Substitutions in a minibinder against MPN domain-containing protein

Target, MPN domain-containing protein: MLETLKNHFAIAKEELGFYGFENTSLQNLLAVLIGPKANPVVTGQLSSLGVKRLSSLSKEELLQYEGIGETTADRIIACIGLAGLLNKFKFEECYIVRSPEDAAKYMADMSTLDQEHFEVLFLNSKNVVIGRKTIFKGSLNASIVHPREIFREAVKLSAASIIAGHNHPSGDPYPSREDIEVTKRLSEAGKLVGIDLLDHIIIGHHGNFTSLKEKGYC

Starting binder: GKKQKAKDIQFLREGIKYYKESIARTKAIGRKMKRRGKRLVRIFRKEGDLDFAEYLRKKTKRDLKYNKRFLKKAKRFLRQSQRELRRVLAS

Co-folded model of the target and the binder:
Amino acid sequence: MLETLKNHFAIAKEELGFYGFENTSLQNLLAVLIGPKANPVVTGQLSSLGVKRLSSLSKEELLQYEGIGETTADRIIACIGLAGLLNKFKFEECYIVRSPEDAAKYMADMSTLDQEHFEVLFLNSKNVVIGRKTIFKGSLNASIVHPREIFREAVKLSAASIIAGHNHPSGDPYPSREDIEVTKRLSEAGKLVGIDLLDHIIIGHHGNFTSLKEKGYC
Amino acid sequence: GKKQKAKDIQFLREGIKYYKESIARTKAIGRKMKRRGKRLVRIFRKEGDLDFAEYLRKKTKRDLKYNKRFLKKAKRFLRQSQRELRRVLAS
């Protein structure tokens, strides 16, 4: 009996520590918050409520669960409070790409560059920009833009998808044949790697841009 | 007494369910890691990035080794709970 009392917590800690919070069940997150005396009956009951109901429980309601004292209840409430702060932070400080216009706005600074820059935005599964990198400066050529370099970086960042962007110093965002070929190469490579190219944005002057996704090229 | 035995049975039964779920989840993660690792290694070798392909191969091998060790631990805990449940039910 005593040998099994800590097994739930031990598994939960290892799952969180090695696989990360994104691959840890709600039941195991609760087990870590409760600690070494976590009970799979109680963590099962709490996790079955779902996140919404769990987040609305009062301290008094939490105290009704066996093995949850005041300190543990406070930890759970504090965790919910922290999640709320993090959620507020994401809405106010993260850049989420919901449309080609959002991507163009994020890359609008490229409109003033005196030569072509080819850049990539790296996105997570919620379309939050998690990285931005200049891949190449100078005249764009399909043979120069190598998917390997882009997707190597995407894999290192654990990106879910990418958006390509480049500017035309002329200010005319009309796609060249090379722009289209680069887009097709990146789209094909993305499907193979499992990190999709969502769009390729060409930045012109005065807020003008072209989305190659809208034109059917990815 | 009777109440403690009932609590022990419930604890052990929920533990067994929990460990089975953990094993299933760990196996699924392992299969996904293996498929993705093999695919990425193949892709980067084909594109000539041999250093990065080797990095990915080694990372995948290390992660799968850990996944296997974790799976063994979860299976051990499952068997432990099953033995204890049989013992409690027989008493």
């Amino acid at each position: 009996m005593l040998e099994t009392l800590k097994n739930h917590f031990a598994i939960a800690k290892e799952e969180l520590g090695f696989y990360g919070f994104e691959n840890t069940s709600l039941q195991n997150l609760l087990a870590v918050l409760i600690g070494p005396k976590a009970n799979p009956v109680v963590t099962g009951q709490l996790s079955s409520l779902g996140v919404k109901r769990l987040s609305s429980l009062s301290k008094e309601e939490l105290l009704q669960y066996e093995g949850i004292g005041e300190t543990t209840a406070d930890r759970i409430i504090a965790c919910i409070g922290l999640a709320g702060l993090l959620n507020k932070f994401k809405f106010e400080e993260c850049y989420i790409v919901r449309s080609p216009e959002d991507a163009a706005k994020y890359m609008a600074d490229m409109s003033t560059l005196d030569q072509e820059h080819f850049e990539v935005l790296f996105l997570n599964s919620k379309n939050v920009v998690i990285g931005r990198k200049t891949i190449f400066k100078g005249s764009l050529n399909a043979s120069i833009v190598h998917p390997r370099e882009i997707f190597r970086e995407a894999v290192k960042l654990s990106a879910a998808s990418i958006i390509a962007g480049h500017n035309h110093p002329s200010g005319d965002p009309y796609p060249s044949r090379e722009d289209i070929e680069v887009t097709k190469r990146l789209s094909e490579a993305g499907k193979l790697v499992g990190i999709d190219l969502l769009d390729h944005i060409i930045i012109g002057h005065h807020g003008n841009f072209t989305s190659l996704k809208e034109k059917g090229y990815c | 007494g009777k109440k403690q035995k009932a609590k022990d049975i419930q604890f052990l039964r929920e533990g067994i369910k929990y460990y089975k779920e953990s094993i299933a989840r760990t196996k699924a993660i392992g299969r996904k890691m293996k498929r993705r690792g093999k695919r990425l290694v193949r892709i980067f070798r084909k594109e000539g990035d041999l250093d990065f392909a080797e990095y990915l191969r080694k990372k995948t091998k290390r992660d799968l080794k850990y996944n296997k060790r974790f799976l063994k631990k979860a299976k051990r805990f499952l068997r432990q709970s099953q033995r204890e449940l049989r013992r409690v039910l027989a008493s």

Every structure and effect described here comes from computational prediction rather than measurement.

1. Q: Is combining Arg25Asn, Met33Glu and Phe52Trp in the binder harmful or helpful? A: Very harmful, the prediction suggests. In the parent sequence, Arg25 forms a salt bridge with target Glu15, Met33 rests on target Tyr19, and Phe52 meets target Arg152, Val155 and Lys156. The variant cannot be placed reliably. Losing a charge pair or charging a nonpolar contact could hurt, but no single substitution can be blamed.

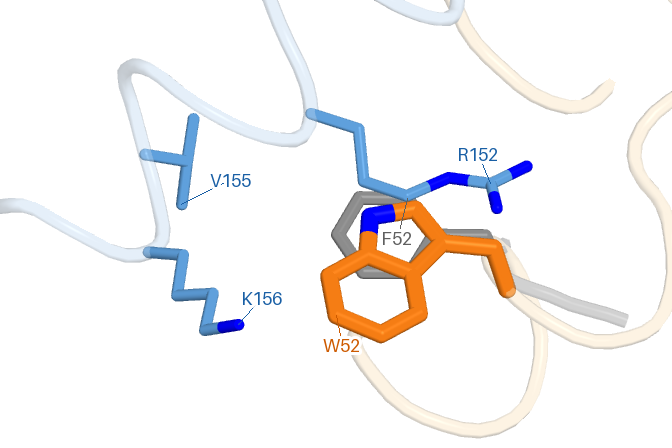
Phe52Trp with target Arg152, Val155 and Lys156, showing the old side chain in gray, the new one in orange and target residues in blue. Dashes in these pictures mark polar contacts in a single prediction; some don't hold up in repeat predictions, and the text doesn't count them.

2. Q: Does Tyr19Trp damage binding to the target? A: It does; predicted binding suffers. The binder's Tyr19, in helix 1, lies against target Asn7. With tryptophan there is no trustworthy model of the complex, so a poor fit of the larger ring is only a possible explanation.

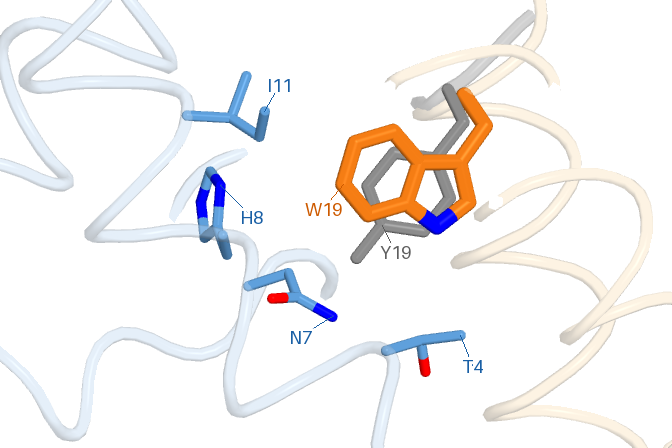
Tyr19Trp with target Thr4, Asn7, His8 and Ile11.

3. Q: Which direction does affinity for the target move with Gly15Lys? A: Downward, as modelled. Binder Gly15, in helix 1, only grazes target Pro40, and the lysine's contacts are uncertain. Glycine has no side chain, so a long, charged replacement may crowd this close approach.

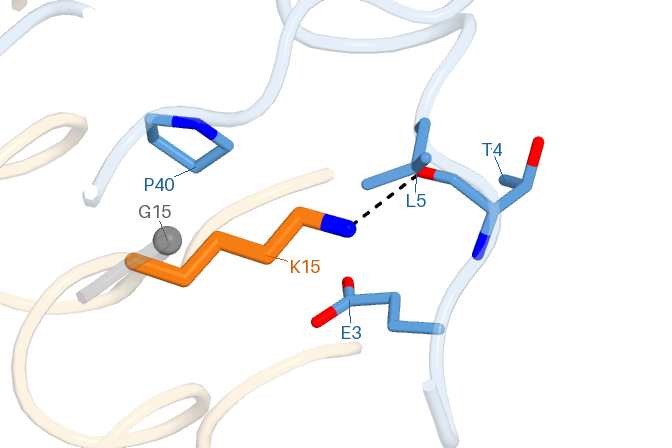
Gly15Lys with target Glu3, Thr4, Leu5 and Pro40.

4. Q: If the Tyr18Met variant were made, would it lose grip on the target? A: No, its grip is predicted to tighten. In helix 1, Tyr18 hydrogen-bonds to target His8 and Asn28 and also touches target Ile11 and Gln27. Methionine gives up those bonds but still meets target His8, Gln27 and Asn28, while binder Tyr19 takes up contact with target Ile11. A flexible, nonpolar chain may fit better here than a rigid ring. This variant becomes the parent sequence.

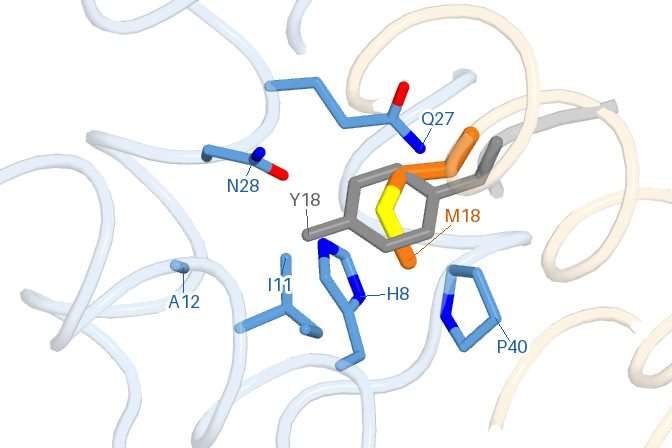
Tyr18Met with target His8, Ile11, Ala12, Gln27, Asn28 and Pro40.

5. Q: Would you expect Phe44Lys to destabilise the binder–target complex? A: No, the complex is predicted to be stabilised. Phe44, late in helix 1, lies against target Arg148, Phe151 and Arg152, whereas lysine finds no lasting partner. Binder Arg39 and Phe52 also lose contacts in that region, while binder Asp8, Phe11 and Leu12 gain target Leu2. Releasing the arginine-bearing patch may let the binder settle better elsewhere. Phe44Lys joins Tyr18Met in the parent sequence.

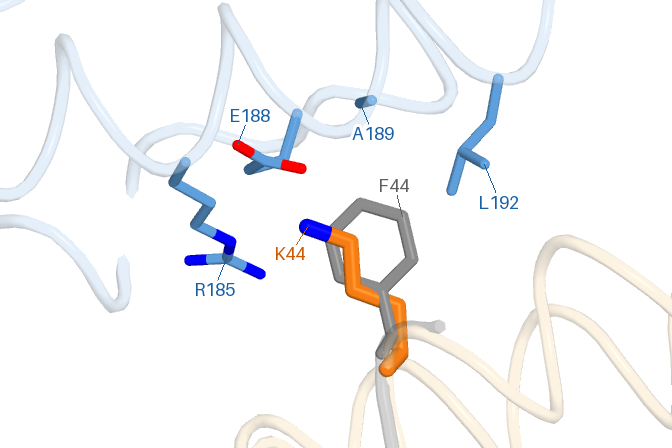
Phe44Lys, with the old binder overlaid on the new pose, near target Arg185, Glu188, Ala189 and Leu192.

6. Q: Is Tyr19Ala harmful or helpful? A: Severely harmful to predicted binding. Binder Tyr19 now touches target Asn7 and Ile11 and hydrogen-bonds to the backbone of target His8. Alanine is probably too short to replace it, though the variant has no dependable bound structure. Since tryptophan also fares worse, the site seems to suit tyrosine's size and shape.

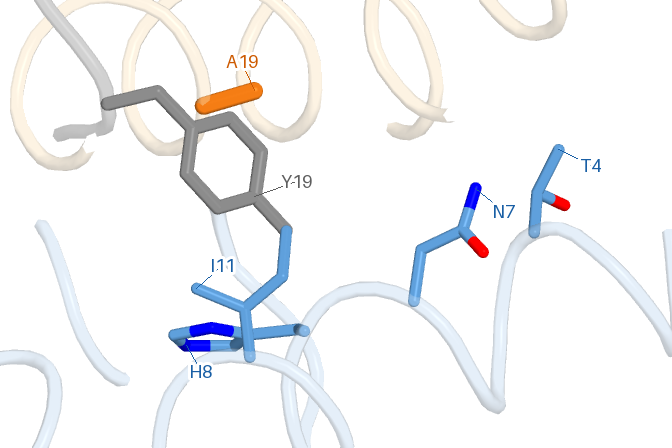
Tyr19Ala with target Thr4, Asn7, His8 and Ile11.

7. Q: Does Tyr66His damage binding to the target? A: It doesn't; computed binding is about the same. Tyr66, in helix 2, hydrogen-bonds to target Glu14 and leans on target Phe18. Histidine keeps only the contact with that aromatic ring, suggesting the hydrogen bond adds little. The parent sequence is unchanged.

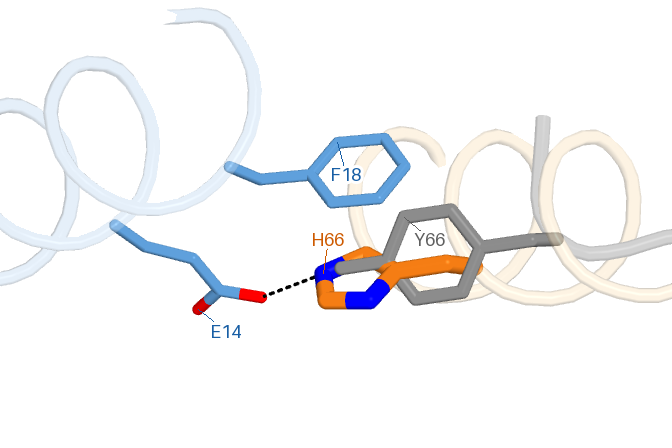
Tyr66His with target Glu14 and Phe18.

8. Q: Which direction does affinity move with Asp63Phe? A: Hardly anywhere; predicted affinity stays put. Asp63, in helix 2, just brushes target Phe18, while phenylalanine packs against target Phe18 and Tyr19. However, binder Met33 loses its contact with target Tyr19, so one nonpolar contact may simply replace another. The substitution is not kept.

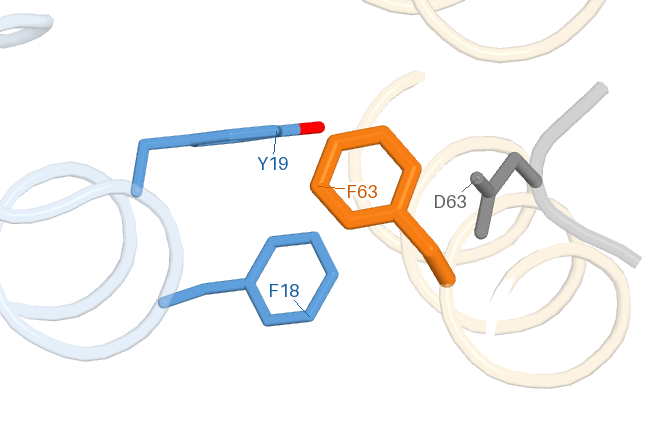
Asp63Phe with target Phe18 and Tyr19.

9. Q: If the Tyr55Gln variant were made, would it lose grip? A: No, its expected grip stays much the same. Neither tyrosine nor glutamine at this helix 2 position makes a persistent target contact, which probably explains the tolerance. The parent sequence retains Tyr55.

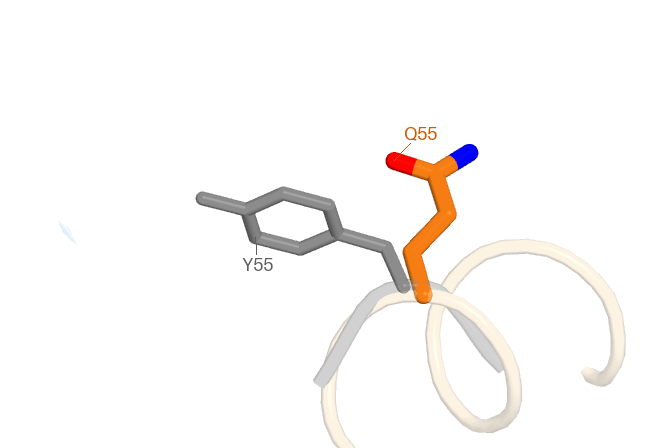
Tyr55Gln, with the old binder overlaid on the new pose and no target residue near enough to draw.

10. Q: Would you expect Gln10Trp, Phe70Lys and Phe77Leu together to destabilise the complex? A: Yes, it is predicted to be greatly destabilised. Binder Gln10 touches target Val41. In helix 2, Phe70 sits among target Ile11, Glu14, Glu15 and Tyr19, and Phe77 covers target Asn7 and Ile11. Removing both rings from around that isoleucine plausibly costs hydrophobic packing, but the new arrangement is unresolved and the three effects cannot be separated.

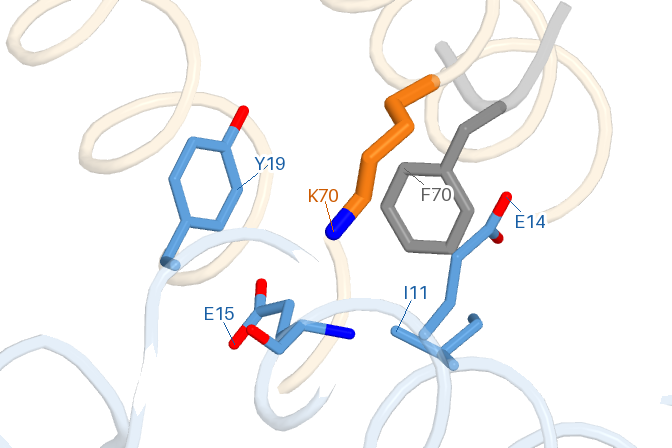
Phe70Lys with target Ile11, Glu14, Glu15 and Tyr19.

11. Q: Is Glu14Lys in the binder harmful or helpful? A: Neither, going by the prediction. Both side chains reach from helix 1 to target Pro40 and Val41. These partners are uncharged, which may be why reversing the charge matters so little. Binder Met18 and Ala74 gain contact with target Ile11 without evident benefit, and the parent sequence stands.

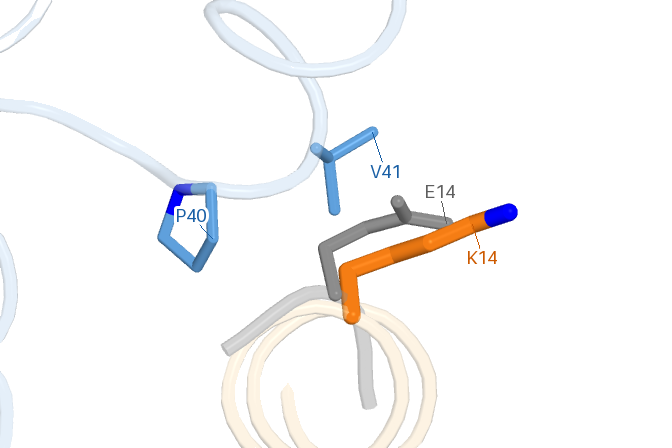
Glu14Lys with target Pro40 and Val41.

12. Q: Does Glu14Met at the same position damage binding? A: It doesn't; modelled binding holds steady. Methionine rests on target Pro40 and Val41 as glutamate does. Acidic, basic and nonpolar residues all serve, perhaps because the hydrocarbon stem they share is enough. The parent sequence keeps glutamate.

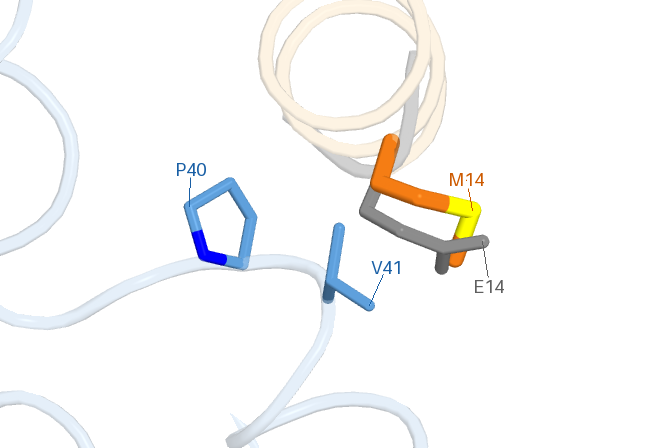
Glu14Met with target Pro40 and Val41.

13. Q: Which direction does affinity move with Gln80Arg? A: Downward, by computation. Gln80, in helix 2, hydrogen-bonds to target Asn7, but arginine holds no consistent contact. Binder Tyr19 and Glu84 also lose hydrogen bonds to the target backbone. Although new contacts form along helix 1, the longer, charged side chain may unsettle the local fit.

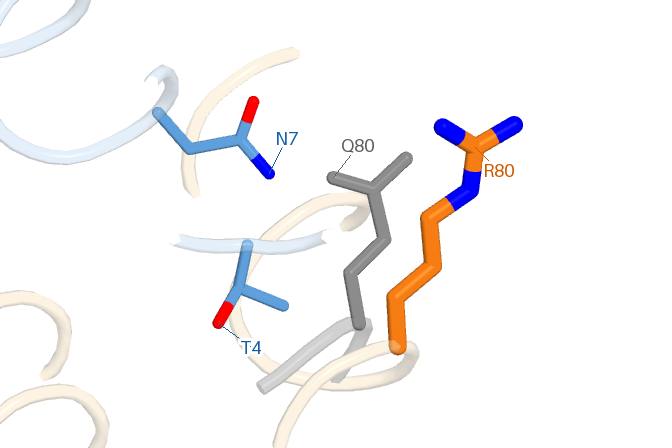
Gln80Arg with target Thr4 and Asn7.

14. Q: If the Glu84Thr variant were made, would it lose grip? A: No, its predicted grip is about the same. Glu84, late in helix 2, touches target Leu2 and hydrogen-bonds to target Thr4 and the backbone of target Glu3. The shorter threonine loses all this but also removes a negative charge beside that acidic residue, so the effects may cancel. It is not carried forward.

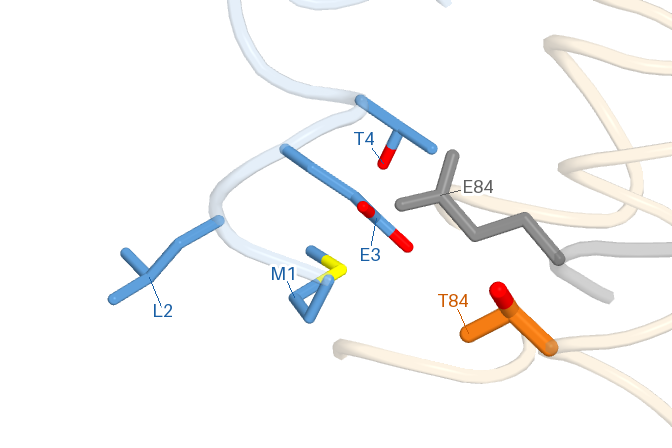
Glu84Thr with target Met1, Leu2, Glu3 and Thr4.

15. Q: Would you expect Arg25Lys to destabilise the complex? A: No, computed stability stays about level. Lysine preserves the salt bridge from helix 1 to target Glu15 and adds a hydrogen bond to the backbone of target Asn23. Either positive side chain seems adequate, and the parent sequence retains arginine.

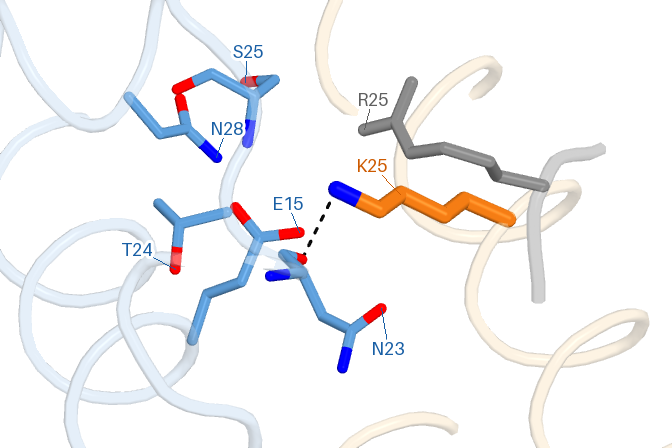
Arg25Lys with target Glu15, Asn23, Thr24, Ser25 and Asn28.

16. Q: Is combining Tyr55Glu, Tyr66Val and Ser81Leu harmful or helpful? A: Very harmful, as modelled. In helix 2, Tyr55 has no regular target partner, Tyr66 engages target Glu14 and Phe18, and Ser81 skims target Thr4. The variant's placement is uncertain. Valine is short and a poor helix former, and leucine could crowd the target, but neither explanation is tested alone.

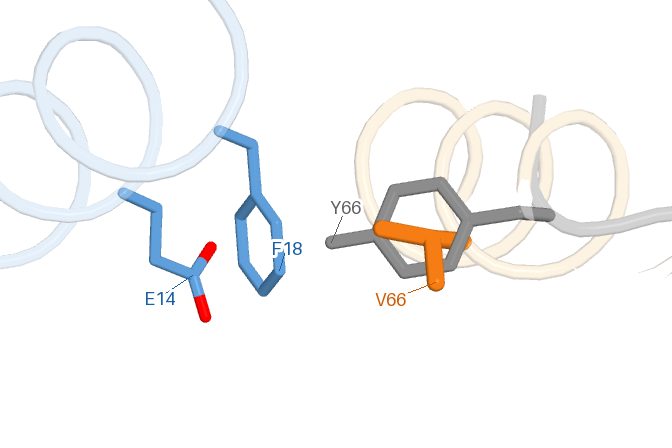
Tyr66Val with target Glu14 and Phe18.

17. Q: Do Gly15Ser, Ser22Leu and Tyr66His together damage binding? A: They don't; predicted binding improves. Binder Ser15, like glycine, only grazes target Pro40, and binder His66 keeps target Phe18 while releasing target Glu14. In helix 1, Ser22 scarcely reaches target Ile11, Glu15 and Asn28, whereas leucine packs against the first two. Binder Tyr19 and Gln80 lose their hydrogen bonds to the target. Since Tyr66His alone is neutral, leucine filling a gap is a plausible cause, though it is never isolated. All three enter the parent sequence.

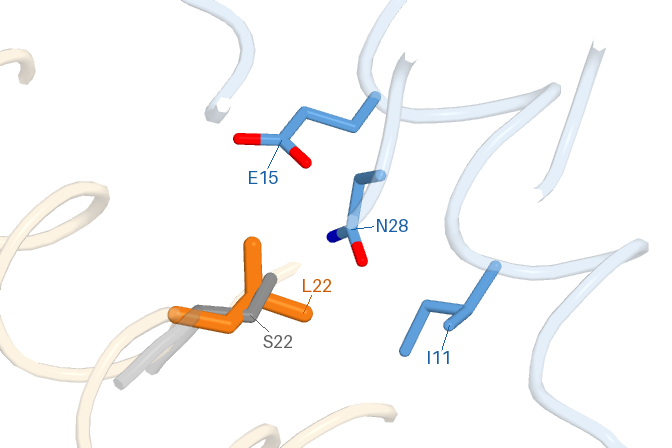
Ser22Leu with target Ile11, Glu15 and Asn28.

18. Q: Which direction does affinity move with Glu84Phe? A: Sharply downward, in the prediction. Binder Glu84 now lies against target Leu5, but phenylalanine meets target Met1 instead and the binder shifts. Its Phe11 and Leu12 lose target Leu2, and Phe11 also loses target Lys6. Given that threonine is tolerated in the earlier parent sequence, the ring's bulk is a likelier cause than the missing glutamate.

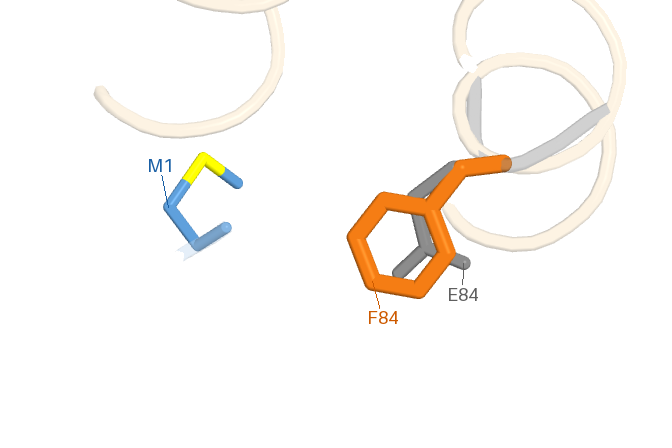
Glu84Phe, with the old binder overlaid on the new pose, beside target Met1.

The best design is variant 17, which carries Gly15Ser, Tyr18Met, Ser22Leu, Phe44Lys and Tyr66His. Its interface is modelled with confidence, and its predicted binding is far better than the starting binder's.

Final sequence: GKKQKAKDIQFLRESIKMYKELIARTKAIGRKMKRRGKRLVRIKRKEGDLDFAEYLRKKTKRDLKHNKRFLKKAKRFLRQSQRELRRVLAS

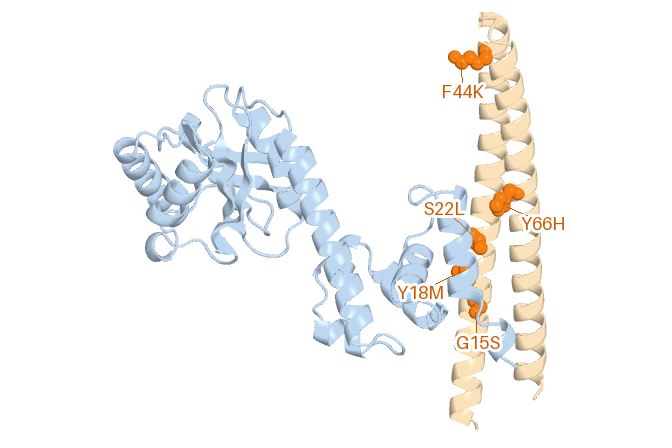
The final complex, with the target in pale blue, the binder in pale orange and side chains that differ from the start as orange spheres.

Against this target, the predictions favor close nonpolar packing around target Ile11, supplied by binder Tyr19, Leu22, Phe70 and Phe77, with a flexible Met18 against target His8 and Gln27. The evidence is clearest for binder Met18 and Tyr19, since the others change only in combinations. On one flank, binder Phe11 and Leu12 cover target Leu2. On the other, the favored designs place Met33 by target Tyr19, tyrosine or histidine at position 66 by target Phe18, and a positive side chain at position 25 by target Glu15.

The predictions also prefer lysine to phenylalanine at binder position 44, even at the cost of contacts, while positions 14, 55 and 63 tolerate the single substitutions tried. They argue against lysine at binder position 15, alanine or tryptophan at 19, arginine at 80 and phenylalanine at 84, all of which face the target's N-terminal stretch or nearby Pro40, where fit appears to matter more than added bulk.